Redesigning a minibinder against a Modestobacter protein

The target is an unannotated Modestobacter protein, or possibly one domain of it: MLHGALGDRFLTARAGLVIGPFDPLHRLGWWLDRIAAGGPVVVPDALDQPIALVDARDLAGWLVQVCGRRSGAVNATGPAGMTTLGGLLDTCREVTGGDAEWVVVPEADLLAAGVQPWQHLPLWLPADVARTAWDVDTGRARELGLPSRPVQGSVADTWAWMQTHPRPEPPPGRTLPGLPADLEERLVNR

The starting binder has 65 residues: RPELVGIEYYAYDDDDDDDDDDIETEFQLFYFDNGYVIKLTAKYSKNGKLLADRLVEIIKFYNRN

This is the structural model for those sequences.
């Protein structure tokens, strides 16, 4: 593309999973809404799966600040070990104050029931994909000053934003993420 | 500090290829007035335009002074 032609004036930023307020994709938002509603909540038996996140506000501010400082490629996400899927979902439960009780379902049972990774259970990837998806070197992002605000803050700010804004509408021909209620009921009663 | 002066949106046609594990299907180029270009990719989203537009709005907010 343009990297070689621009030399030191070209940076590739590989964004991780972007969270925070003003989220048009509604992946974390679905979890927040579902967990706030409470009761038995289906979760994948992958709660210790590491997840790397970046708040859109941290990323946007950093894109401006990093111009003129470095070239090459940067994994623009939070540091390794910053959270897990279970840690993120626990945070959602704390922030919303809900009484959700996890119904932990093995990956094989989810797939057999027709649960689509990422789409039906947002942020969840099958174990073999997850092993490499979140294990990226963010050392350059740290060296270049990409901030990583605490996950609890990003979740709390997202939940607060959701209280004063309508939920996003899916693009034409698409559906919002989340587990269909009838499918969840079948999984709970399995 | 640099100001954002342009953005370009790119998407690859990726139908029916079986080797898309490492292929980025969307990326955006952010052009700044100091001549810098940032290529942004988002591995976990096929809605890269929505991400880019969200970031542009935040950048405008931070740069208005």
């Amino acid at each position: 593309m343009l990297h070689g032609a621009l030399g030191d004036r070209f940076l590739t930023a590989r964004a991780g999973l972007v969270i925070g307020p003003f989220d048009p994709l509604h992946r974390l938002g679905w979890w927040l809404d579902r967990i706030a509603a409470g009761g038995p909540v289906v979760v994948p038996d992958a709660l210790d799966q590491p997840i790397a996140l970046v708040d859109a506000r941290d990323l946007a501010g950093w894109l401006v600040q990093v111009c003129g400082r470095r070239s090459g490629a940067v994994n623009a996400t939070g540091p390794a070990g910053m959270t897990t899927l279970g840690g993120l979902l626990d945070t959602c439960r704390e922030v919303t104050g809900g009484d959700a009780e996890w119904v932990v379902v093995p990956e094989a049972d989810l797939l057999a029931a027709g649960v689509q990774p990422w789409q039906h259970l947002p942020l969840w990837l099958p174990a073999d994909v997850a092993r490499t998806a979140w294990d990226v070197d963010t050392g350059r992002a740290r060296e270049l000053g990409l901030p990583s605000r605490p996950v609890q803050g990003s979740v709390a700010d997202t939940w607060a934003w959701m209280q004063t804004h309508p939920r996003p509408e899916p693009p034409p021909g698409r559906t919002l993420p989340g587990l269909p209620a009838d499918l969840e009921e079948r999984l709970v009663n399995r | 500090r640099p100001e954002l002066v342009g953005i370009e949106y790119y998407a690859y046609d990726d139908d029916d290829d079986d080797d898309d594990d490492d292929i980025e299907t969307e990326f955006q180029l952010f052009y700044f007035d100091n001549g810098y270009v940032i290529k942004l990719t988002a591995k976990y989203s096929k809605n890269g335009k929505l991400l880019a537009d969200r970031l542009v709005e935040i950048i405008k907010f931070y740069n208005r002074n």

At the site, the binder's third strand pairs with the target backbone from R9 to A15. The following loop reaches target W118 and W134, and the binder's helix lies against the target's loop around F22 and helix around A60. All structures and changes in binding here come from computation, not measurement. Each round substitutes binder residues in the best design so far.

1. V37 pairs with the target strand and touches target L6 and F10, while I38 rests on target L63 and C67. Is the variant with V37->I and I38->V likely to gain or lose affinity? Likely to lose a great deal, so both are dropped. No reliable bound structure emerges. This strand may be sensitive to side-chain size, but neither substitution can be blamed alone.

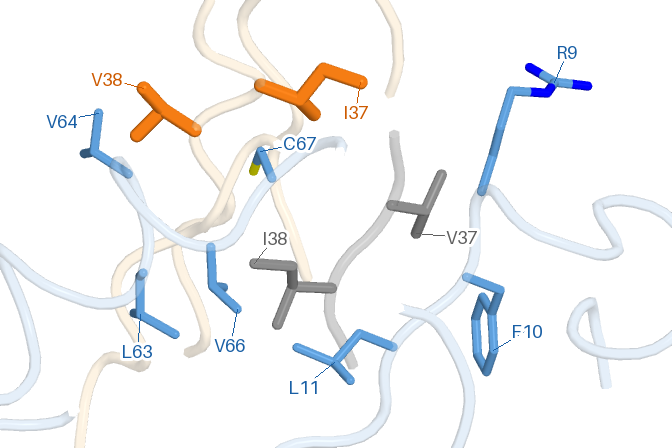
V37->I and I38->V laid onto the earlier design's pose near target F10, L63 and C67, with old side chains gray, new ones orange and target residues blue. The close-ups each come from a single predicted structure, whose polar contacts are dashed; the text follows the consensus of the predictions, so the two can differ.

2. K43, in the loop, only grazes target A15 and A133. Does the K43->Y variant still hold onto the target as well as before? No, it is predicted to hold on less well, and lysine stays. The variant cannot be placed with confidence, so a poor fit for the bulky ring is only a guess.

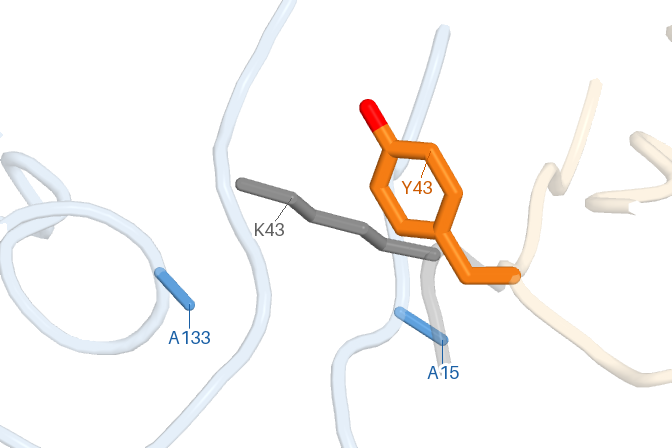
K43->Y beside target A15 and A133.

3. In the helix, L50 touches target P24. R54 hydrogen-bonds to the target backbone from I19 to F22, lies against target F22, P24 and A56, and forms a salt bridge with target D23. Should we expect L50->M with R54->A to boost binding? Yes, a boost is likely, and both are carried forward. M50 still touches target P24, and A54 touches target F22. K43 and Y44 gain backbone hydrogen bonds to target G16, though some bonds elsewhere disappear. Burying arginine may cost more than its bonds repay, but the two substitutions are not tested apart.

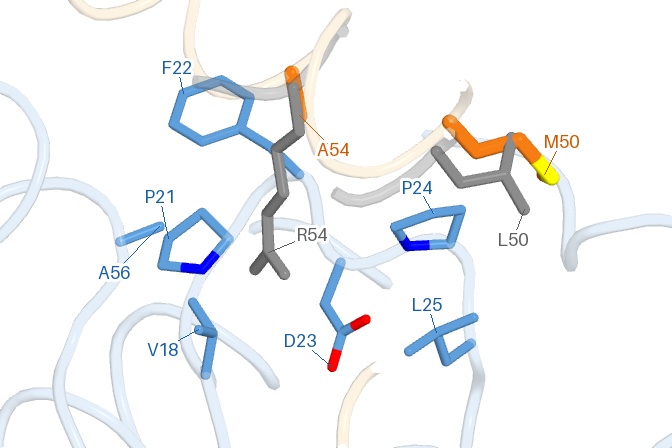
R54->A and L50->M near target F22, D23, P24 and A56.

4. V37 sits against target L6 and F10, and M50 against target P24. After V37->I and M50->E, is this a worse binder than the best design so far? Yes, it is predicted to bind worse and is set aside. Both positions keep their partners and E50 adds target P171, but the loop's backbone bonds to target G16 vanish. That loss, or a charge beside nonpolar prolines, may be responsible.

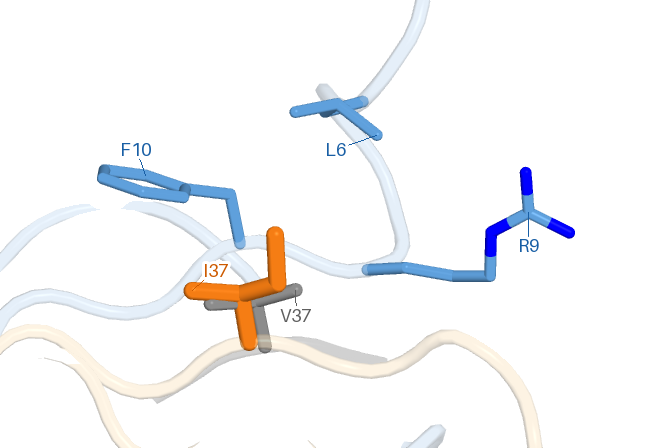
V37->I with target L6, R9 and F10.

5. G35, early in the third strand, just brushes target R9. Is G35->A likely to hurt the interaction? Yes, it likely hurts badly, so glycine stays. The model finds no dependable binding position. Glycine can adopt backbone angles that strain other residues, and the strand may need that freedom here.

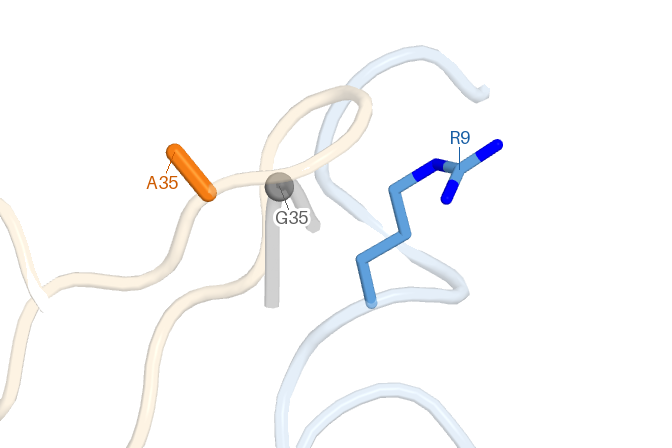
G35->A beside target R9.

6. With G35 near target R9 and M50 on target P24, is G35->K plus M50->Q an upgrade? No, it is a large predicted downgrade and is discarded. The bound arrangement is again uncertain. Lysine might repel target R9, but since uncharged alanine also fares badly, losing glycine is the simpler explanation.

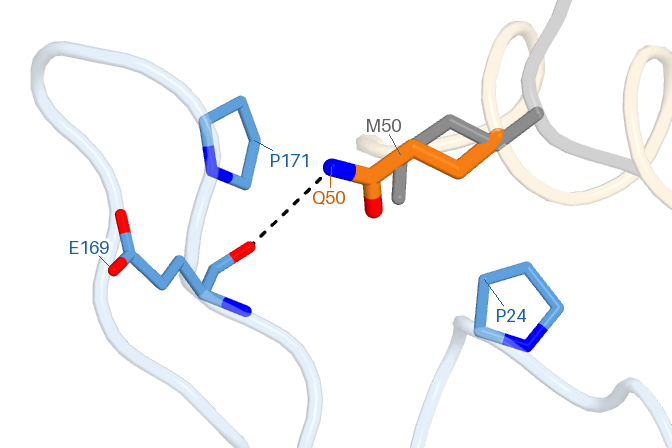
M50->Q near target P24, E169 and P171.

7. K39 pairs with the target strand and lies across target F10 and T12, while L55 touches target A56 and L59. Is affinity likely to rise or fall with K39->E and L55->V? Likely to fall sharply, and neither is kept. No trustworthy complex shows why. The charge reversal could matter, as could valine's shorter reach and poorer suitability for a helix.

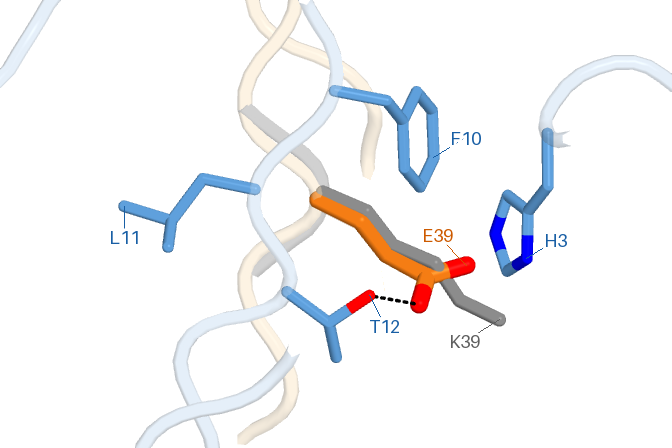
K39->E with target H3, F10, L11 and T12.

8. Y44 nestles among target G16, L17, W118 and W134 and hydrogen-bonds with target G16, R27 and A133. M50 touches target P24. With Y44->I and M50->E, does the binder hold on as well as before? No, its predicted hold is weaker, and the pair is dropped. E50 stays on target P24, but I44 keeps only the tryptophans, and the loop's backbone bonds to target G16 go. Isoleucine probably cannot replace tyrosine's reach and hydroxyl, though E50 may share the blame.

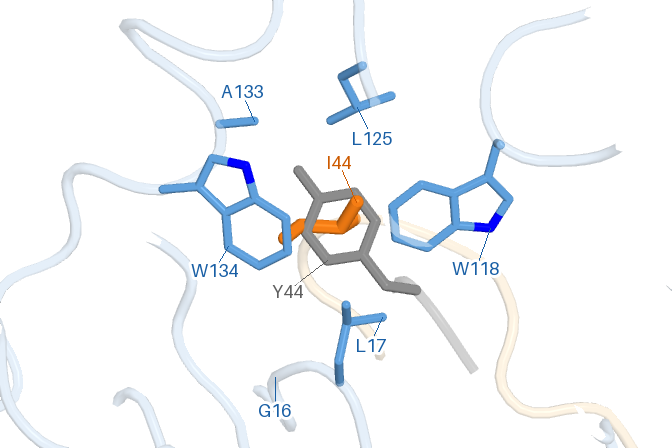
Y44->I among target G16, L17, W118, L125, A133 and W134.

9. V37 touches target L6 and F10, and Y44 spans target G16, L17, W118 and W134. Should we expect a boost from V37->I with Y44->I? No, expect a decline, so the design stays as it is. I37 keeps valine's contacts, while I44 again holds only the tryptophans and the loop loses bonds to target G16 and V18. The repeated pattern suggests that tyrosine helps seat the loop.

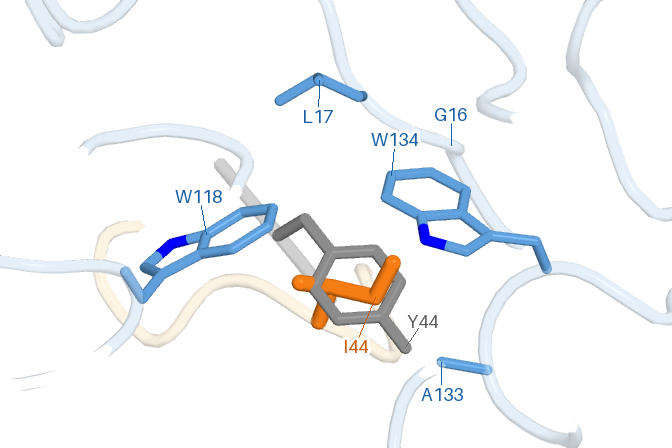
Y44->I near target G16, L17, W118, A133 and W134.

10. P2 touches target C67, and Y36 covers target R9, C67 and G68. Is the binder worse after P2->M and Y36->D? Yes, it is predicted to bind worse, and neither is kept. M2 meets target V64 to V66, while D36 forms a salt bridge with target R9 and a hydrogen bond to target G68. However, F32 leaves target C67, and K43 and Y44 lose their bonds to target G16, which may outweigh those gains.

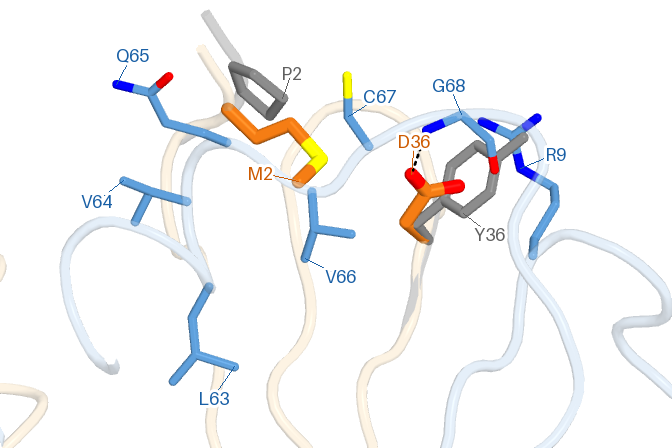
Y36->D and P2->M with target R9 and L63 through G68.

11. Y36 still covers target R9, C67 and G68, and K43 bonds to target G16 through its backbone. Are Y36->S and K43->L likely to hurt the interaction? No, they are predicted to help, and both are carried forward. S36 keeps target R9 and C67. L43 lies against target R14, A15, G16 and N75 and makes a backbone bond to target A15. Leucine may secure the end of the strand pairing, although serine could also contribute.

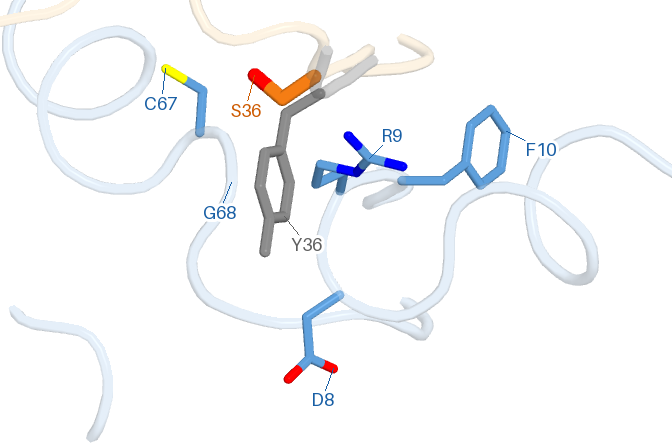
Y36->S near target D8, R9, F10, C67 and G68.

12. Y44 now touches target G16, L17, W118, A133 and W134, and hydrogen-bonds to the backbone of target A133. Is Y44->D an upgrade? No, it is a predicted downgrade, so tyrosine stays. D44 trades those contacts for a salt bridge with target R27, and L43 loses its packing against target R14 and A15. An ion pair seems a poor replacement for a ring in this aromatic patch.

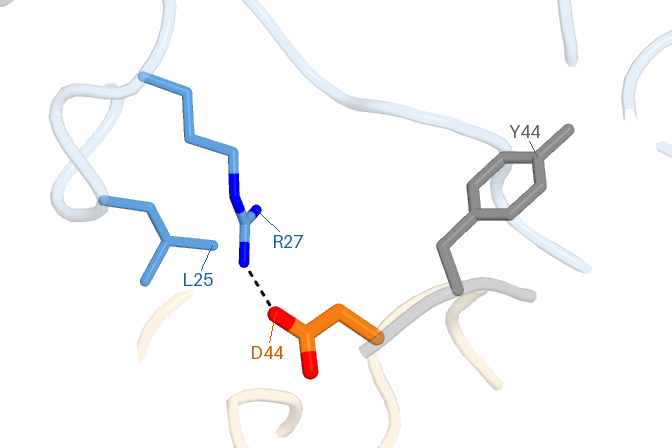
Y44->D near target L25 and R27, with the old binder laid onto the new pose.

13. A42, at the end of the third strand, scarcely reaches target A15. Is the A42->F variant likely to gain or lose affinity? Likely to gain, and it becomes the best design so far. F42 rests on target A15 and V18, while F30, L40 and L51 pick up target L63, A13 and P24, respectively. The ring probably fills nonpolar space that alanine leaves empty.

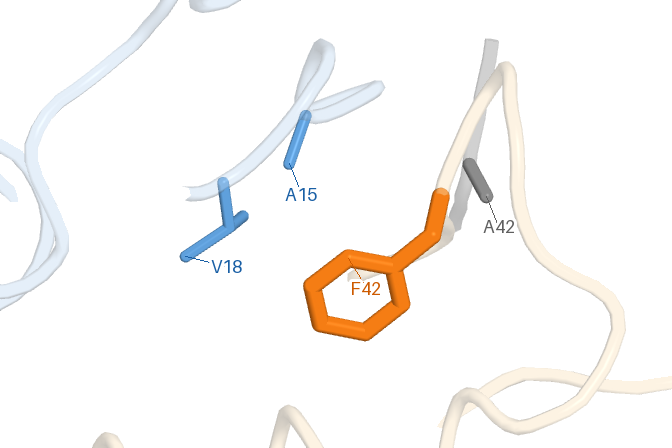
A42->F beside target A15 and V18.

14. I38 sits among target L11, L63 and C67. Does the I38->F variant hold on as well as before? No, its predicted hold is far weaker, and isoleucine stays. F38 keeps those partners and adds target V66, but F30 loses target L63 and N34 loses its hydrogen bond to target C67. In a space already filled, the larger ring may push its neighbors away.

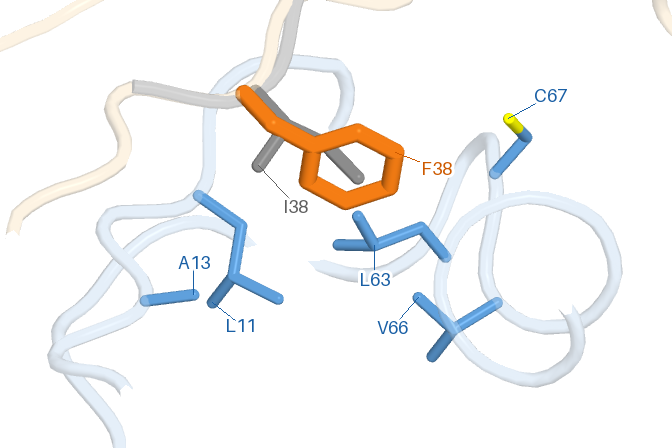
I38->F among target L11, A13, L63, V66 and C67.

15. F32 lies on target V64 and C67, while S36 touches target R9 and C67 and hydrogen-bonds to the backbone of target G68. Should we expect F32->I with S36->L to boost binding? No, expect a steep decline; both are dropped. The model cannot settle on a complex. Losing either the flat ring or the small polar side chain could disturb this end of the interface.

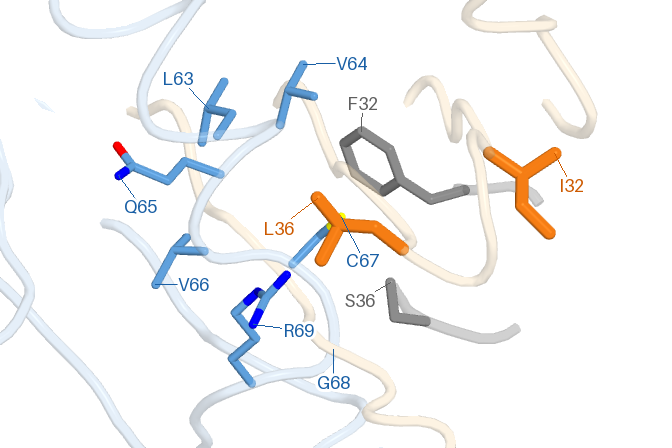
S36->L and F32->I laid onto the earlier design's pose, beside target L63 through R69.

16. N47, in the loop, touches target L25 and P171. Is the binder worse after N47->K? No, it is predicted to bind better, and lysine is carried forward. K47 touches only target L25, and M50 also loses target P171. The contacts do not explain this gain.

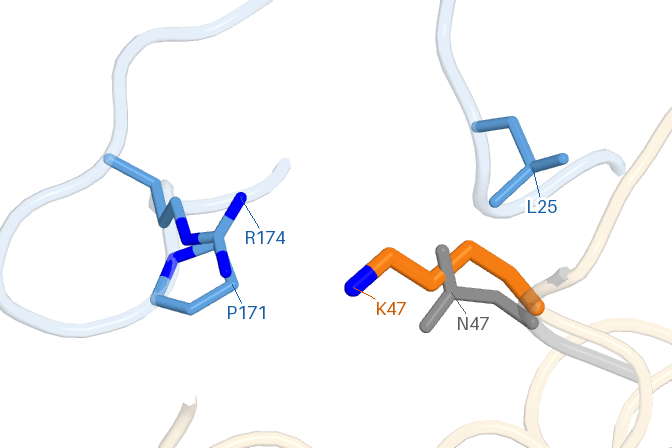
N47->K near target L25, P171 and R174.

17. D21 has no lasting contact with the target, while V37 pairs with the target strand and touches target F10. Are D21->Y and V37->I likely to hurt the interaction? Yes, they likely hurt it greatly, and neither is kept. Y21 reaches target W118, L125 and V129, and I37 keeps valine's contacts. L43 loses target R14 and Y44 loses target G16, suggesting that their loop is displaced.

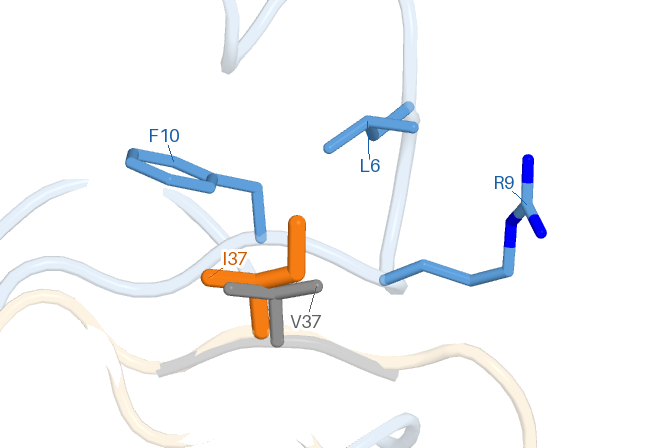
V37->I beside target L6, R9 and F10.

18. D21 sits in an acidic loop without a steady target partner. Is D21->Y alone an upgrade? No, it is a predicted downgrade, so aspartate stays. Y21 again reaches target W118, L125 and V129, while L43 loses target R14 and Y44 loses target G16 and L17. The two tyrosines may compete for room around target W118. The decline is smaller than in round 17, which suggests that V37->I carries its own cost.

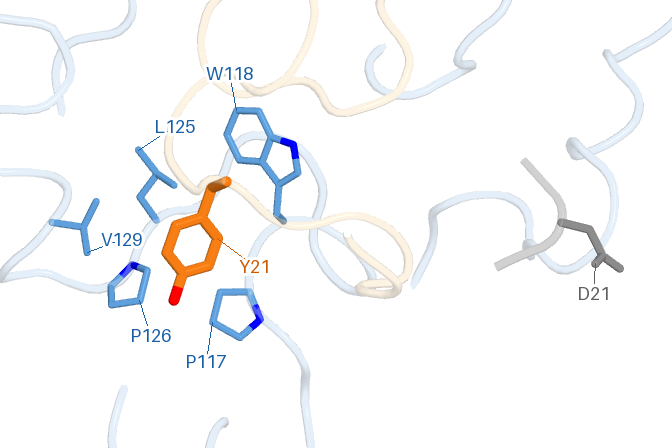
D21->Y near target W118, L125 and V129, with the old binder laid onto the new pose.

The overall best design comes from round 16 and carries Y36->S, A42->F, K43->L, N47->K, L50->M and R54->A. It is predicted to bind far better than the start, with a confidently modelled interface.

Its sequence is: RPELVGIEYYAYDDDDDDDDDDIETEFQLFYFDNGSVIKLTFLYSKKGKMLADALVEIIKFYNRN

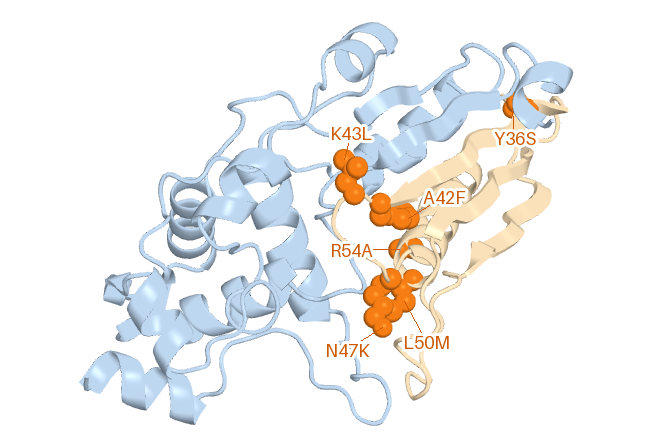
The whole final complex, with the target pale blue, the binder pale orange and side chains that differ from the start as orange spheres.

Against this target, the predictions favor a binder strand that pairs with target R9 to A15 through V37, K39, T41 and L43. They favor glycine at binder position 35 and closely fitting branched side chains at V37 and I38. Extra bulk suits F42, against target A15 and V18, and nonpolar L43 is favored together with small, polar S36. Y44 is best kept as tyrosine beside target W118 and W134, and lysine is preferred to asparagine at binder position 47 for reasons that remain unclear.

The favored binder helix presents a largely nonpolar face. M50 and small A54, introduced together, meet the target loop from F22 to L25, while L55, I58 and I59 meet the target helix, as F32 does from the second strand. The predictions argue against replacing G35 or Y44, enlarging V37 or I38, putting tyrosine at binder position 21, or giving up broad packing for a salt bridge.